Designing a minibinder for a bacterial thioredoxin domain

A surface that mixes greasy side chains with charged ones sets a binder two tasks: to cover the nonpolar patches, and to give any charges it buries a substitute for the water they lose. The target here, a thioredoxin domain-containing protein from Pseudomonadota, presents such a site, built largely from loops. All the structures and binding outcomes below come from computation, not measurement.

The target sequence is: MKRAVVGFAWLLAAWGAPVGAAEPQSFTANSLAAIQAKYTGRPFILSMWSVNWCGHCITELTMLGKLAKTNKQLPLVLVATDTPEFSTAIQQTQKRLGLTRVDSWVFDDDIPERLRHAVDPAWHGELPRTYLYDAKHRREPVMGVLSEQKLKAWLKQNQ

The starting binder, a helical protein of 89 residues, is: DDEDVANTSPEKLEEVARPLLEKGGIDYYGYLKRVQKASKSPEVKALLQEVFELAIAYNKSGGDPAIRAEFEAKLKELVDAYAAALAAQ

Backbone model:
Amino acid sequence: MKRAVVGFAWLLAAWGAPVGAAEPQSFTANSLAAIQAKYTGRPFILSMWSVNWCGHCITELTMLGKLAKTNKQLPLVLVATDTPEFSTAIQQTQKRLGLTRVDSWVFDDDIPERLRHAVDPAWHGELPRTYLYDAKHRREPVMGVLSEQKLKAWLKQNQ
Amino acid sequence: DDEDVANTSPEKLEEVARPLLEKGGIDYYGYLKRVQKASKSPEVKALLQEVFELAIAYNKSGGDPAIRAEFEAKLKELVDAYAAALAAQ
Repeated sequence: MKRAVVGFAWLLAAWGAPVGAAEPQSFTANSLAAIQAKYTGRPFILSMWSVNWCGHCITELTMLGKLAKTNKQLPLVLVATDTPEFSTAIQQTQKRLGLTRVDSWVFDDDIPERLRHAVDPAWHGELPRTYLYDAKHRREPVMGVLSEQKLKAWLKQNQ
Repeated sequence: DDEDVANTSPEKLEEVARPLLEKGGIDYYGYLKRVQKASKSPEVKALLQEVFELAIAYNKSGGDPAIRAEFEAKLKELVDAYAAALAAQ
């Protein structure tokens, strides 16, 4: 009649939840350079949008989602100009539109004008705004909704 | 431009808030978020939040005139509360 109390404190390493491909990363003043480094020698599409402030962005993102379904190598980078407090809404919208496996970012600066300027000093914040970067990262800005015809022509030229 | 939001007048606050209904431009929303963060008035912070939510609802509705009317009324409440908070400093 004796109780042995064996206290084992099992410290289980908590596996951090994997960051989903559609979960937006924090876009800061250095993020464009990091994106360009990831795509060194390769073309990519930088699409600026907003979940809250841009109804016409959904038109463009719907087209991009359909294209991403049939082109798994689409070099698409999405940057939401909202704030990180809208990350869930951004992720849910991307999931609805078939954009769960693309690079996804959200502006994260107390002075978001700094980030707009870091992307392009000539850009005044109009949305949708798309930049088509060729393999040498020379870029073409597209104001307004990027058409499927223009994107497909650009992809053919820049394979 | 490094704009000092601490010196924002009630007139400036209204001027920056109205473009939220059109396109919401990054600069307008960013400025107002900084005003909200800097405010020591819980009422001003809450009214700014309501103004943001109405502007978002307006844009998502495609321009519902009833939501625009609610925005205008809330913006007036915000500007009045902001002016009162400045006067109390």

Swaps are always made in the binder, and each design is built on and compared with the best design so far.

What follows from D27K/A55K/I56N? Binder Asp27, in helix 3, lies against target Glu113 and forms a salt bridge with target Arg116. In helix 4, binder Ala55 and Ile56 touch target Trp53, and Ile56 also meets target Asn52 and Phe86. The combination is predicted to be strongly deleterious, and no reliable bound arrangement emerges. Reversing a paired charge and making nonpolar contacts polar could both contribute.

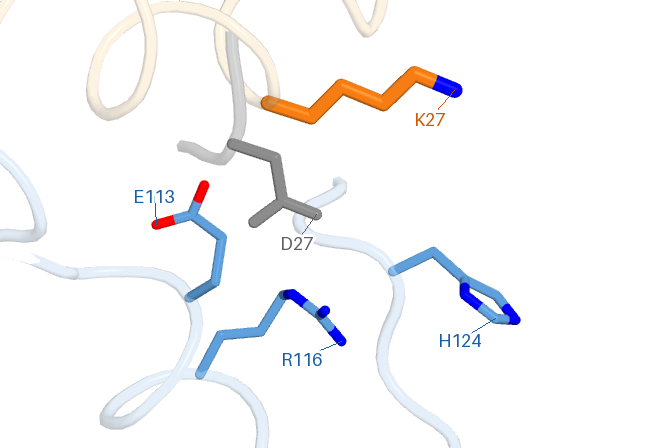
D27K overlaid on the earlier pose, with the old side chain gray, the new one orange, and target Glu113, Arg116 and His124 blue. Here and below, any dashes link polar atoms that lie close in one sampled model; the description keeps to bonds found in a majority of the models.

How does D27H/N59R fare? It replaces the same aspartate along with binder Asn59, which only grazes target Asn52 and Trp53 from helix 4. The pair is predicted to be beneficial and is carried forward. Binder His27 hydrogen bonds to target Glu113 and the backbone of target His124, while binder Arg59 lies against target Trp53 and bonds to its backbone. These gains may outweigh the lost salt bridges, including one from binder Arg34 to target Glu113, but neither swap can be credited alone.

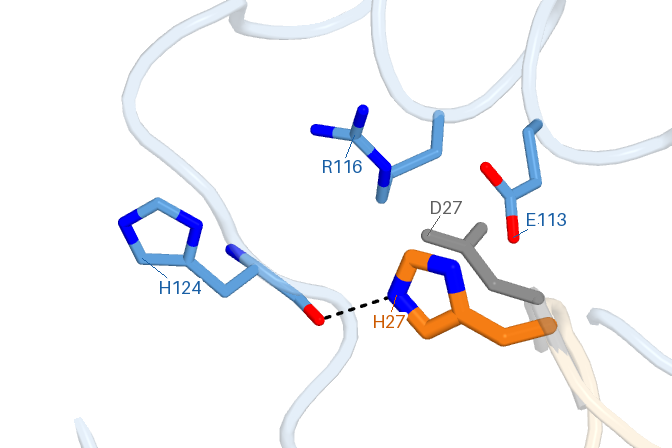
D27H beside target Glu113, Arg116 and His124.

What about L20P/H27Y? Binder Leu20, in helix 2, rests on target Trp53, and His27 makes the hydrogen bonds just described. This design is predicted to be deleterious and is dropped. Both new residues touch target Trp53, but the histidine's bonds are gone and binder Tyr29 leaves that tryptophan. Proline may distort the helix, and tyrosine may fit poorly where histidine sat.

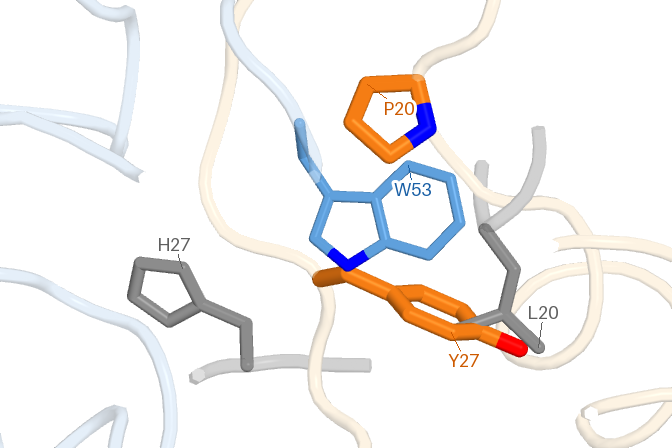
H27Y and L20P near target Trp53, with the old binder overlaid on the new pose.

Does K23F matter, given that binder Lys23 in helix 2 has no lasting contact with the target? The swap is predicted to be deleterious. The phenylalanine merely brushes target Trp53, and binder His27 gains a backbone hydrogen bond with target Glu113. These contacts do not explain the decline.

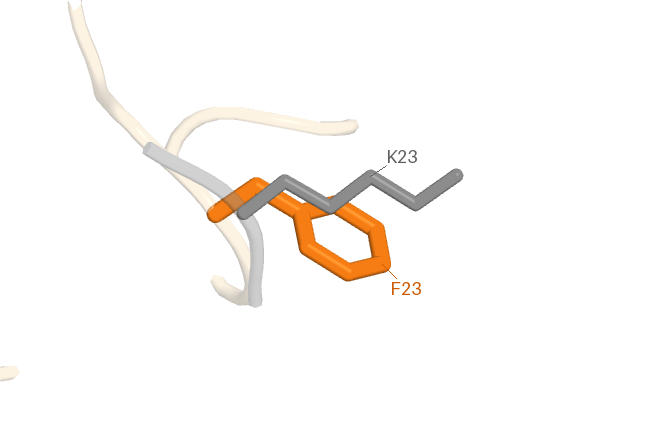
K23F, with no target residue near enough to draw.

What happens with H27A/Y29N? Binder His27 bonds to target Glu113 and His124, while Tyr29, also in helix 3, lies against target Trp53, Thr83 and Phe86 and hydrogen bonds to target Glu85. A strongly deleterious effect is predicted, and the binder can no longer be placed with confidence. The smaller side chains probably give up both packing and polar contacts.

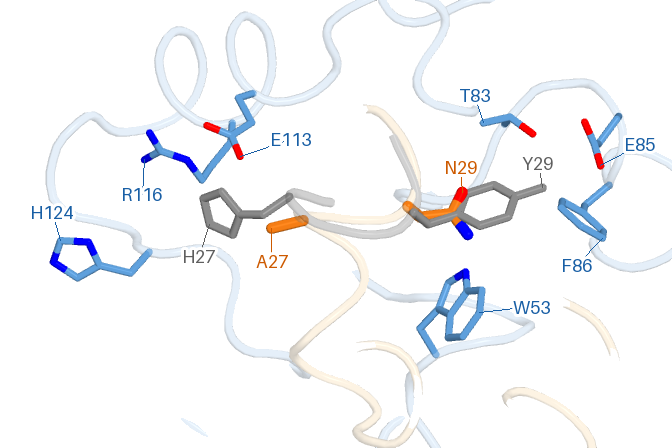
Y29N and H27A on the earlier pose, with target Trp53, Thr83, Glu85, Phe86 and Glu113 among the residues drawn.

How does P19L compare? Binder Pro19 sits in helix 2 without steadily touching the target. The swap is predicted to be beneficial and joins the best design so far. Leu19 makes no steady contact either, although binder Ile26 gains target Asp82 and loses target Phe107, Glu113 and Trp123. One plausible reason is a more regular helix, since leucine supplies the backbone hydrogen bond donor that proline lacks.

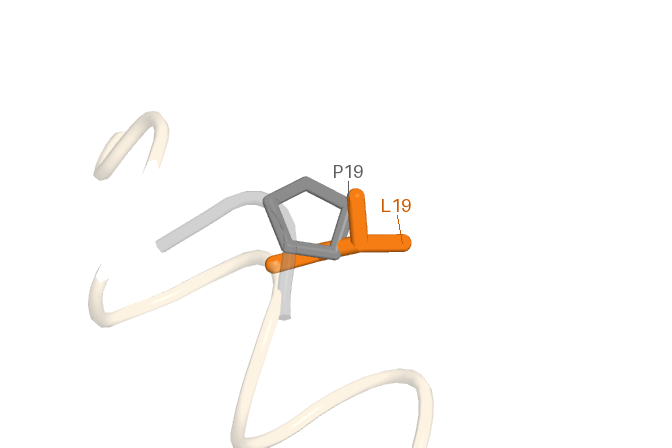
P19L, with no target residue within drawing range.

What is the effect of K37T/K60G? Binder Lys37, in helix 3, forms a salt bridge with target Asp110, and binder Lys60, in helix 4, skims target Val51 and Asn52. Together the swaps are predicted to be strongly deleterious, leaving no trustworthy model of the complex. Threonine cannot replace the charge pair and glycine may loosen its helix, so either could be responsible.

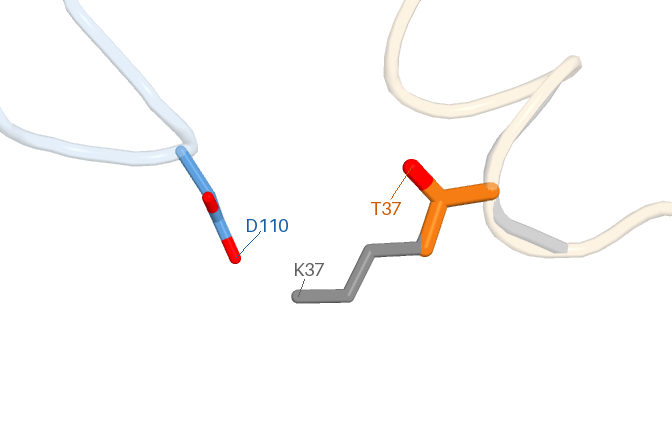
K37T on the earlier pose, beside target Asp110.

Where does K12R/L20F/Y29H lead? Binder Lys12, in helix 2, has no steady partner, whereas Leu20 and Tyr29 both meet target Trp53, and the tyrosine also reaches target Thr83, Glu85 and Phe86. The design is predicted to be strongly deleterious. Its placement is uncertain, but a bulkier residue at 20 and a smaller, more polar ring at 29 may spoil the fit around the tryptophan.

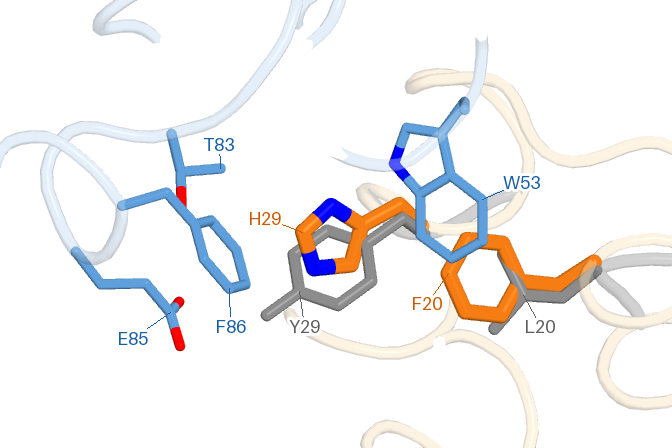
Y29H and L20F on the earlier pose, with target Trp53, Thr83, Glu85 and Phe86.

What should be expected of V16E/H27E/Y82K? Binder Val16 in helix 2 and Tyr82 in helix 5 make no steady target contact, while His27 touches and hydrogen bonds to target Glu113. The set is predicted to be strongly beneficial, and all three swaps are kept. Binder Glu27 lies against target Glu113 and Arg116 and forms a salt bridge with the arginine. That pairing may outweigh repulsion between the glutamates, though the other swaps could also help through the binder's own structure.

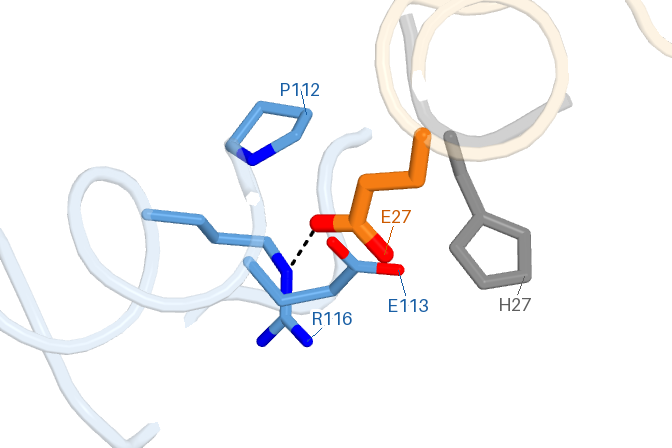
H27E with target Pro112, Glu113 and Arg116.

What does E27Y do, putting a ring in place of the binder glutamate that pairs with target Arg116? It is predicted to be strongly deleterious. Tyr27 still touches target Glu113, and binder Lys60 now meets target Asn52, but the contact with the arginine is gone. Packing alone seems a poor substitute for the salt bridge.

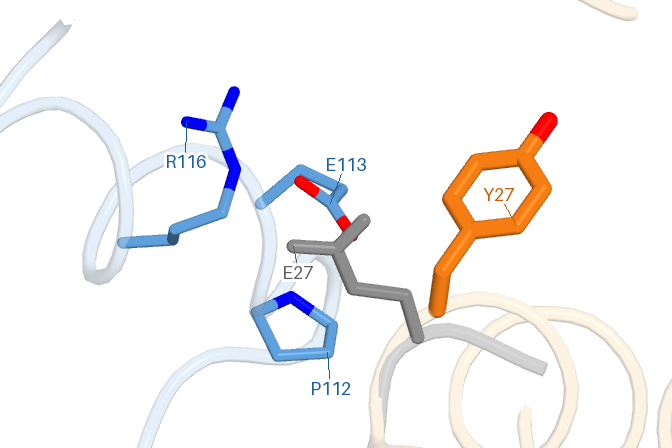
E27Y next to target Pro112, Glu113 and Arg116.

How does I26S/R34Y/I56L turn out? In helix 3, binder Ile26 nestles among target Thr81, Asp82, Phe107 and Pro112, and binder Arg34 lies along target Asp110 and Ile111, bonding to the aspartate's backbone. Binder Ile56 meets target Asn52, Trp53 and Phe86. The predicted effect is strongly deleterious, with no dependable binding geometry. Serine probably leaves a largely nonpolar niche unfilled, although the other swaps may share the blame.

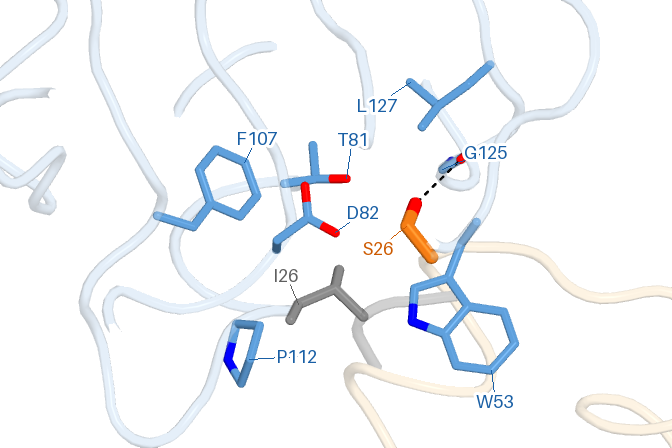
I26S among target residues including Thr81, Asp82, Phe107 and Pro112.

What comes of E27D/Y29F/R34K, where each residue keeps its chemical class? Binder Glu27, Tyr29 and Arg34 make polar contacts with target Arg116, Glu85 and the Asp110 backbone, respectively. These swaps are predicted to be strongly deleterious, and no clear bound position is found. Reach and hydrogen bonding groups may matter here as much as charge or aromatic character.

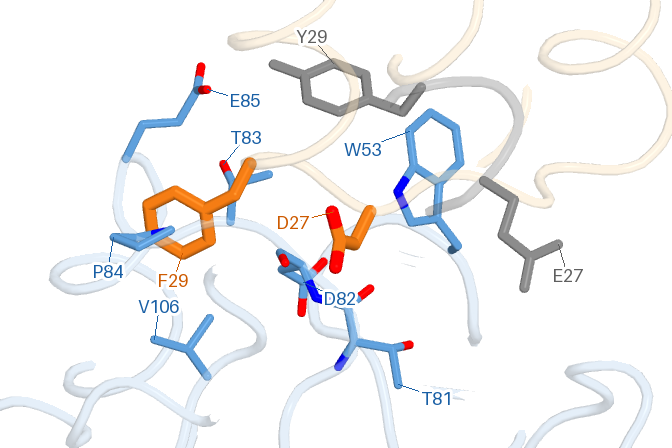
Y29F and E27D on the earlier pose, with target residues including Trp53, Thr83 and Glu85.

And L20V/R34E/R59H? Binder Leu20 and Arg59 both rest against target Trp53, and binder Arg34 against target Asp110 and Ile111. This combination is predicted to be strongly deleterious, and its contacts cannot be assigned reliably. A glutamate at 34 could repel target Asp110, while the shorter side chains may cover less of the tryptophan.

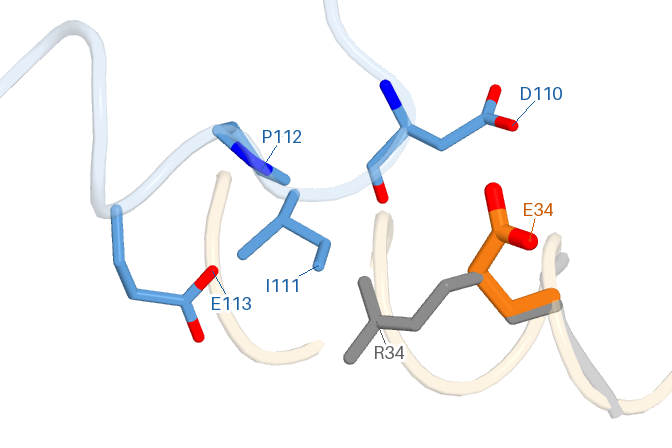
R34E on the earlier pose, near target Asp110, Ile111, Pro112 and Glu113.

What does E27D do by itself, shortening the binder's partner for target Arg116 by one methylene group? The swap is predicted to be strongly deleterious, with no convincing complex. Glutamate's extra reach may be needed in this design. Yet aspartate formed that salt bridge in the starting binder, so any length requirement seems to depend on the surrounding sequence.

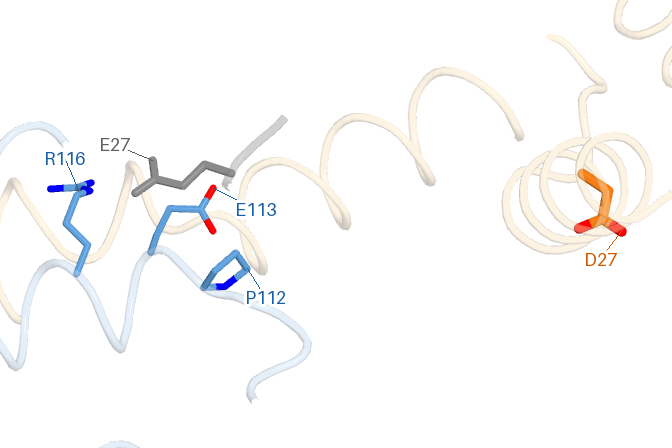
E27D on the earlier pose, with target Pro112, Glu113 and Arg116.

How does the binder respond to L20Y/R34A/I56V? Its Leu20 and Ile56 both contact target Trp53, the isoleucine also meets target Asn52 and Phe86, and its Arg34 bonds to the target's Asp110 backbone. A strongly deleterious result is predicted, and the bound position is unresolved. Alanine cannot make the arginine's bond, and resizing the other side chains may upset their packing.

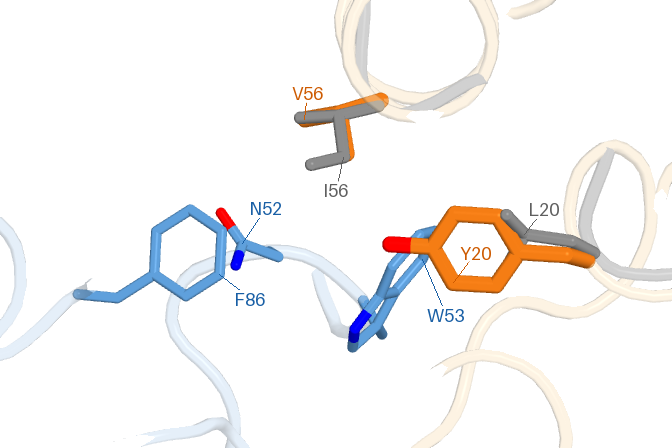
I56V and L20Y on the earlier pose, beside target Asn52, Trp53 and Phe86.

What if E27R reverses the charge of binder Glu27, which touches both the acidic Glu113 and the basic Arg116 of the target? The reversal is predicted to be strongly deleterious. Arg27 touches target Glu113 without forming a salt bridge, and binder Arg34 loses its bond to the target's Asp110 backbone. This suggests that target Arg116 is the more useful charge partner at this position.

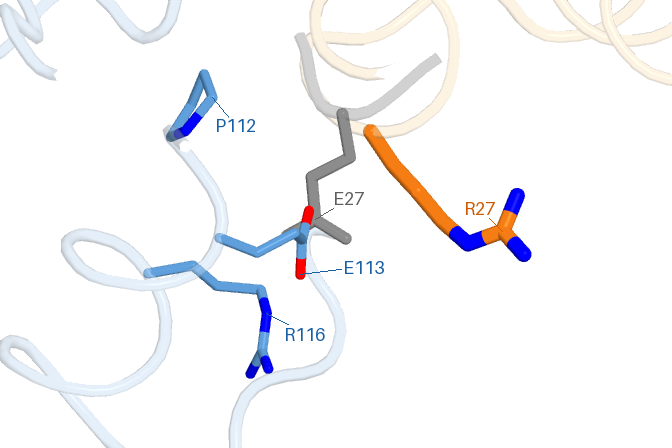
E27R alongside target Pro112, Glu113 and Arg116.

What results from E27V/R34M/K60R? Binder Glu27 pairs with target Arg116, binder Arg34 holds the target's Asp110 backbone, and binder Lys60 lightly brushes target Val51 and Asn52. The design is predicted to be strongly deleterious and cannot be confidently positioned. Nonpolar replacements for two polar anchors are a likely cause, though the individual effects cannot be separated.

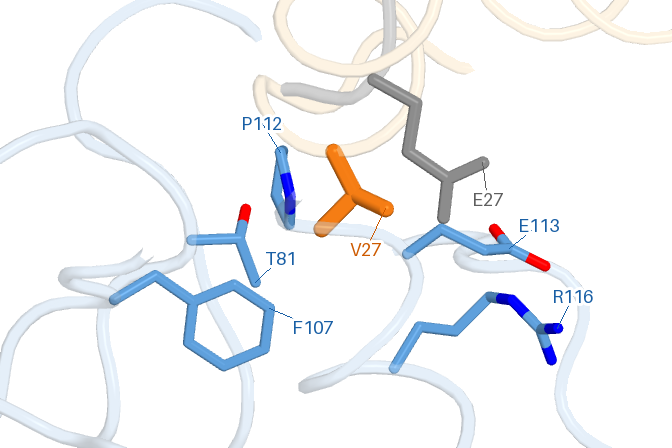
E27V with target Thr81, Phe107, Pro112, Glu113 and Arg116.

How does R59F perform, where binder Arg59 lies against target Trp53? The swap is predicted to be neutral and is not carried forward. Phe59 meets the same tryptophan, and binder Ala55 regains contact with it. A flat surface for packing, which both arginine and phenylalanine offer, may matter more here than charge.

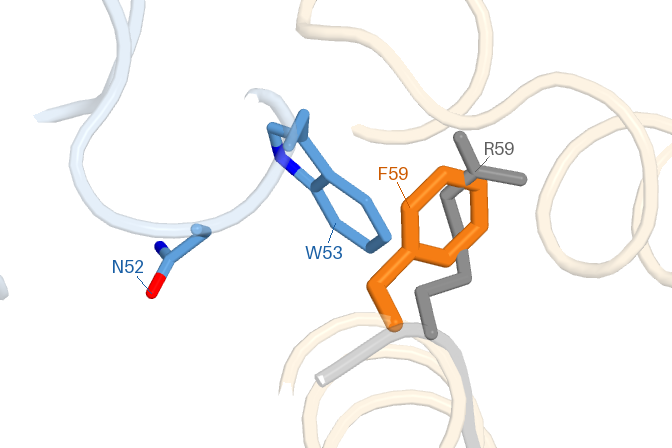
R59F beside target Asn52 and Trp53.

The best design overall carries V16E/P19L/D27E/N59R/Y82K. Relative to the start, these swaps together are predicted to be strongly beneficial, and the interface is modelled with confidence.

Its sequence is: DDEDVANTSPEKLEEEARLLLEKGGIEYYGYLKRVQKASKSPEVKALLQEVFELAIAYRKSGGDPAIRAEFEAKLKELVDAKAAALAAQ

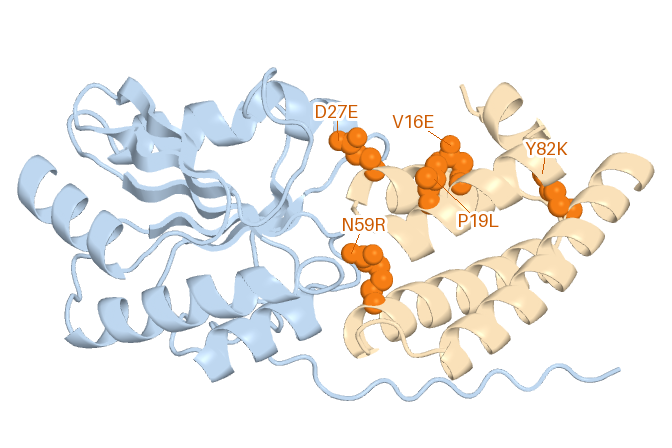
The final complex, with the target pale blue, the binder pale orange, and side chains that differ from the start as orange spheres.

The predictions favor a binder that surrounds target Trp53 with aliphatic side chains at 20 and 56, tyrosine at 29, and arginine or phenylalanine at 59, while binder Ile26 fills the niche by target Phe107 and Pro112. Around this packing, they favor matched polar groups: binder Tyr29 and Lys33 for target Glu85, binder Arg34 and Lys37 for target Asp110, and binder Glu27 for target Arg116. Single swaps support glutamate at 27 and, away from the contacts, leucine over proline at 19. The preferences at 20, 26, 29, 34, 37 and 56 rest on combined swaps, and that at 33 on modelled contacts alone.

In this setting the predictions disfavor aspartate, tyrosine or arginine at 27, and phenylalanine at 23 fares poorly in an earlier design. They also argue against combinations that reshape the packing around target Trp53 or remove the binder's basic side chains beside target Asp110.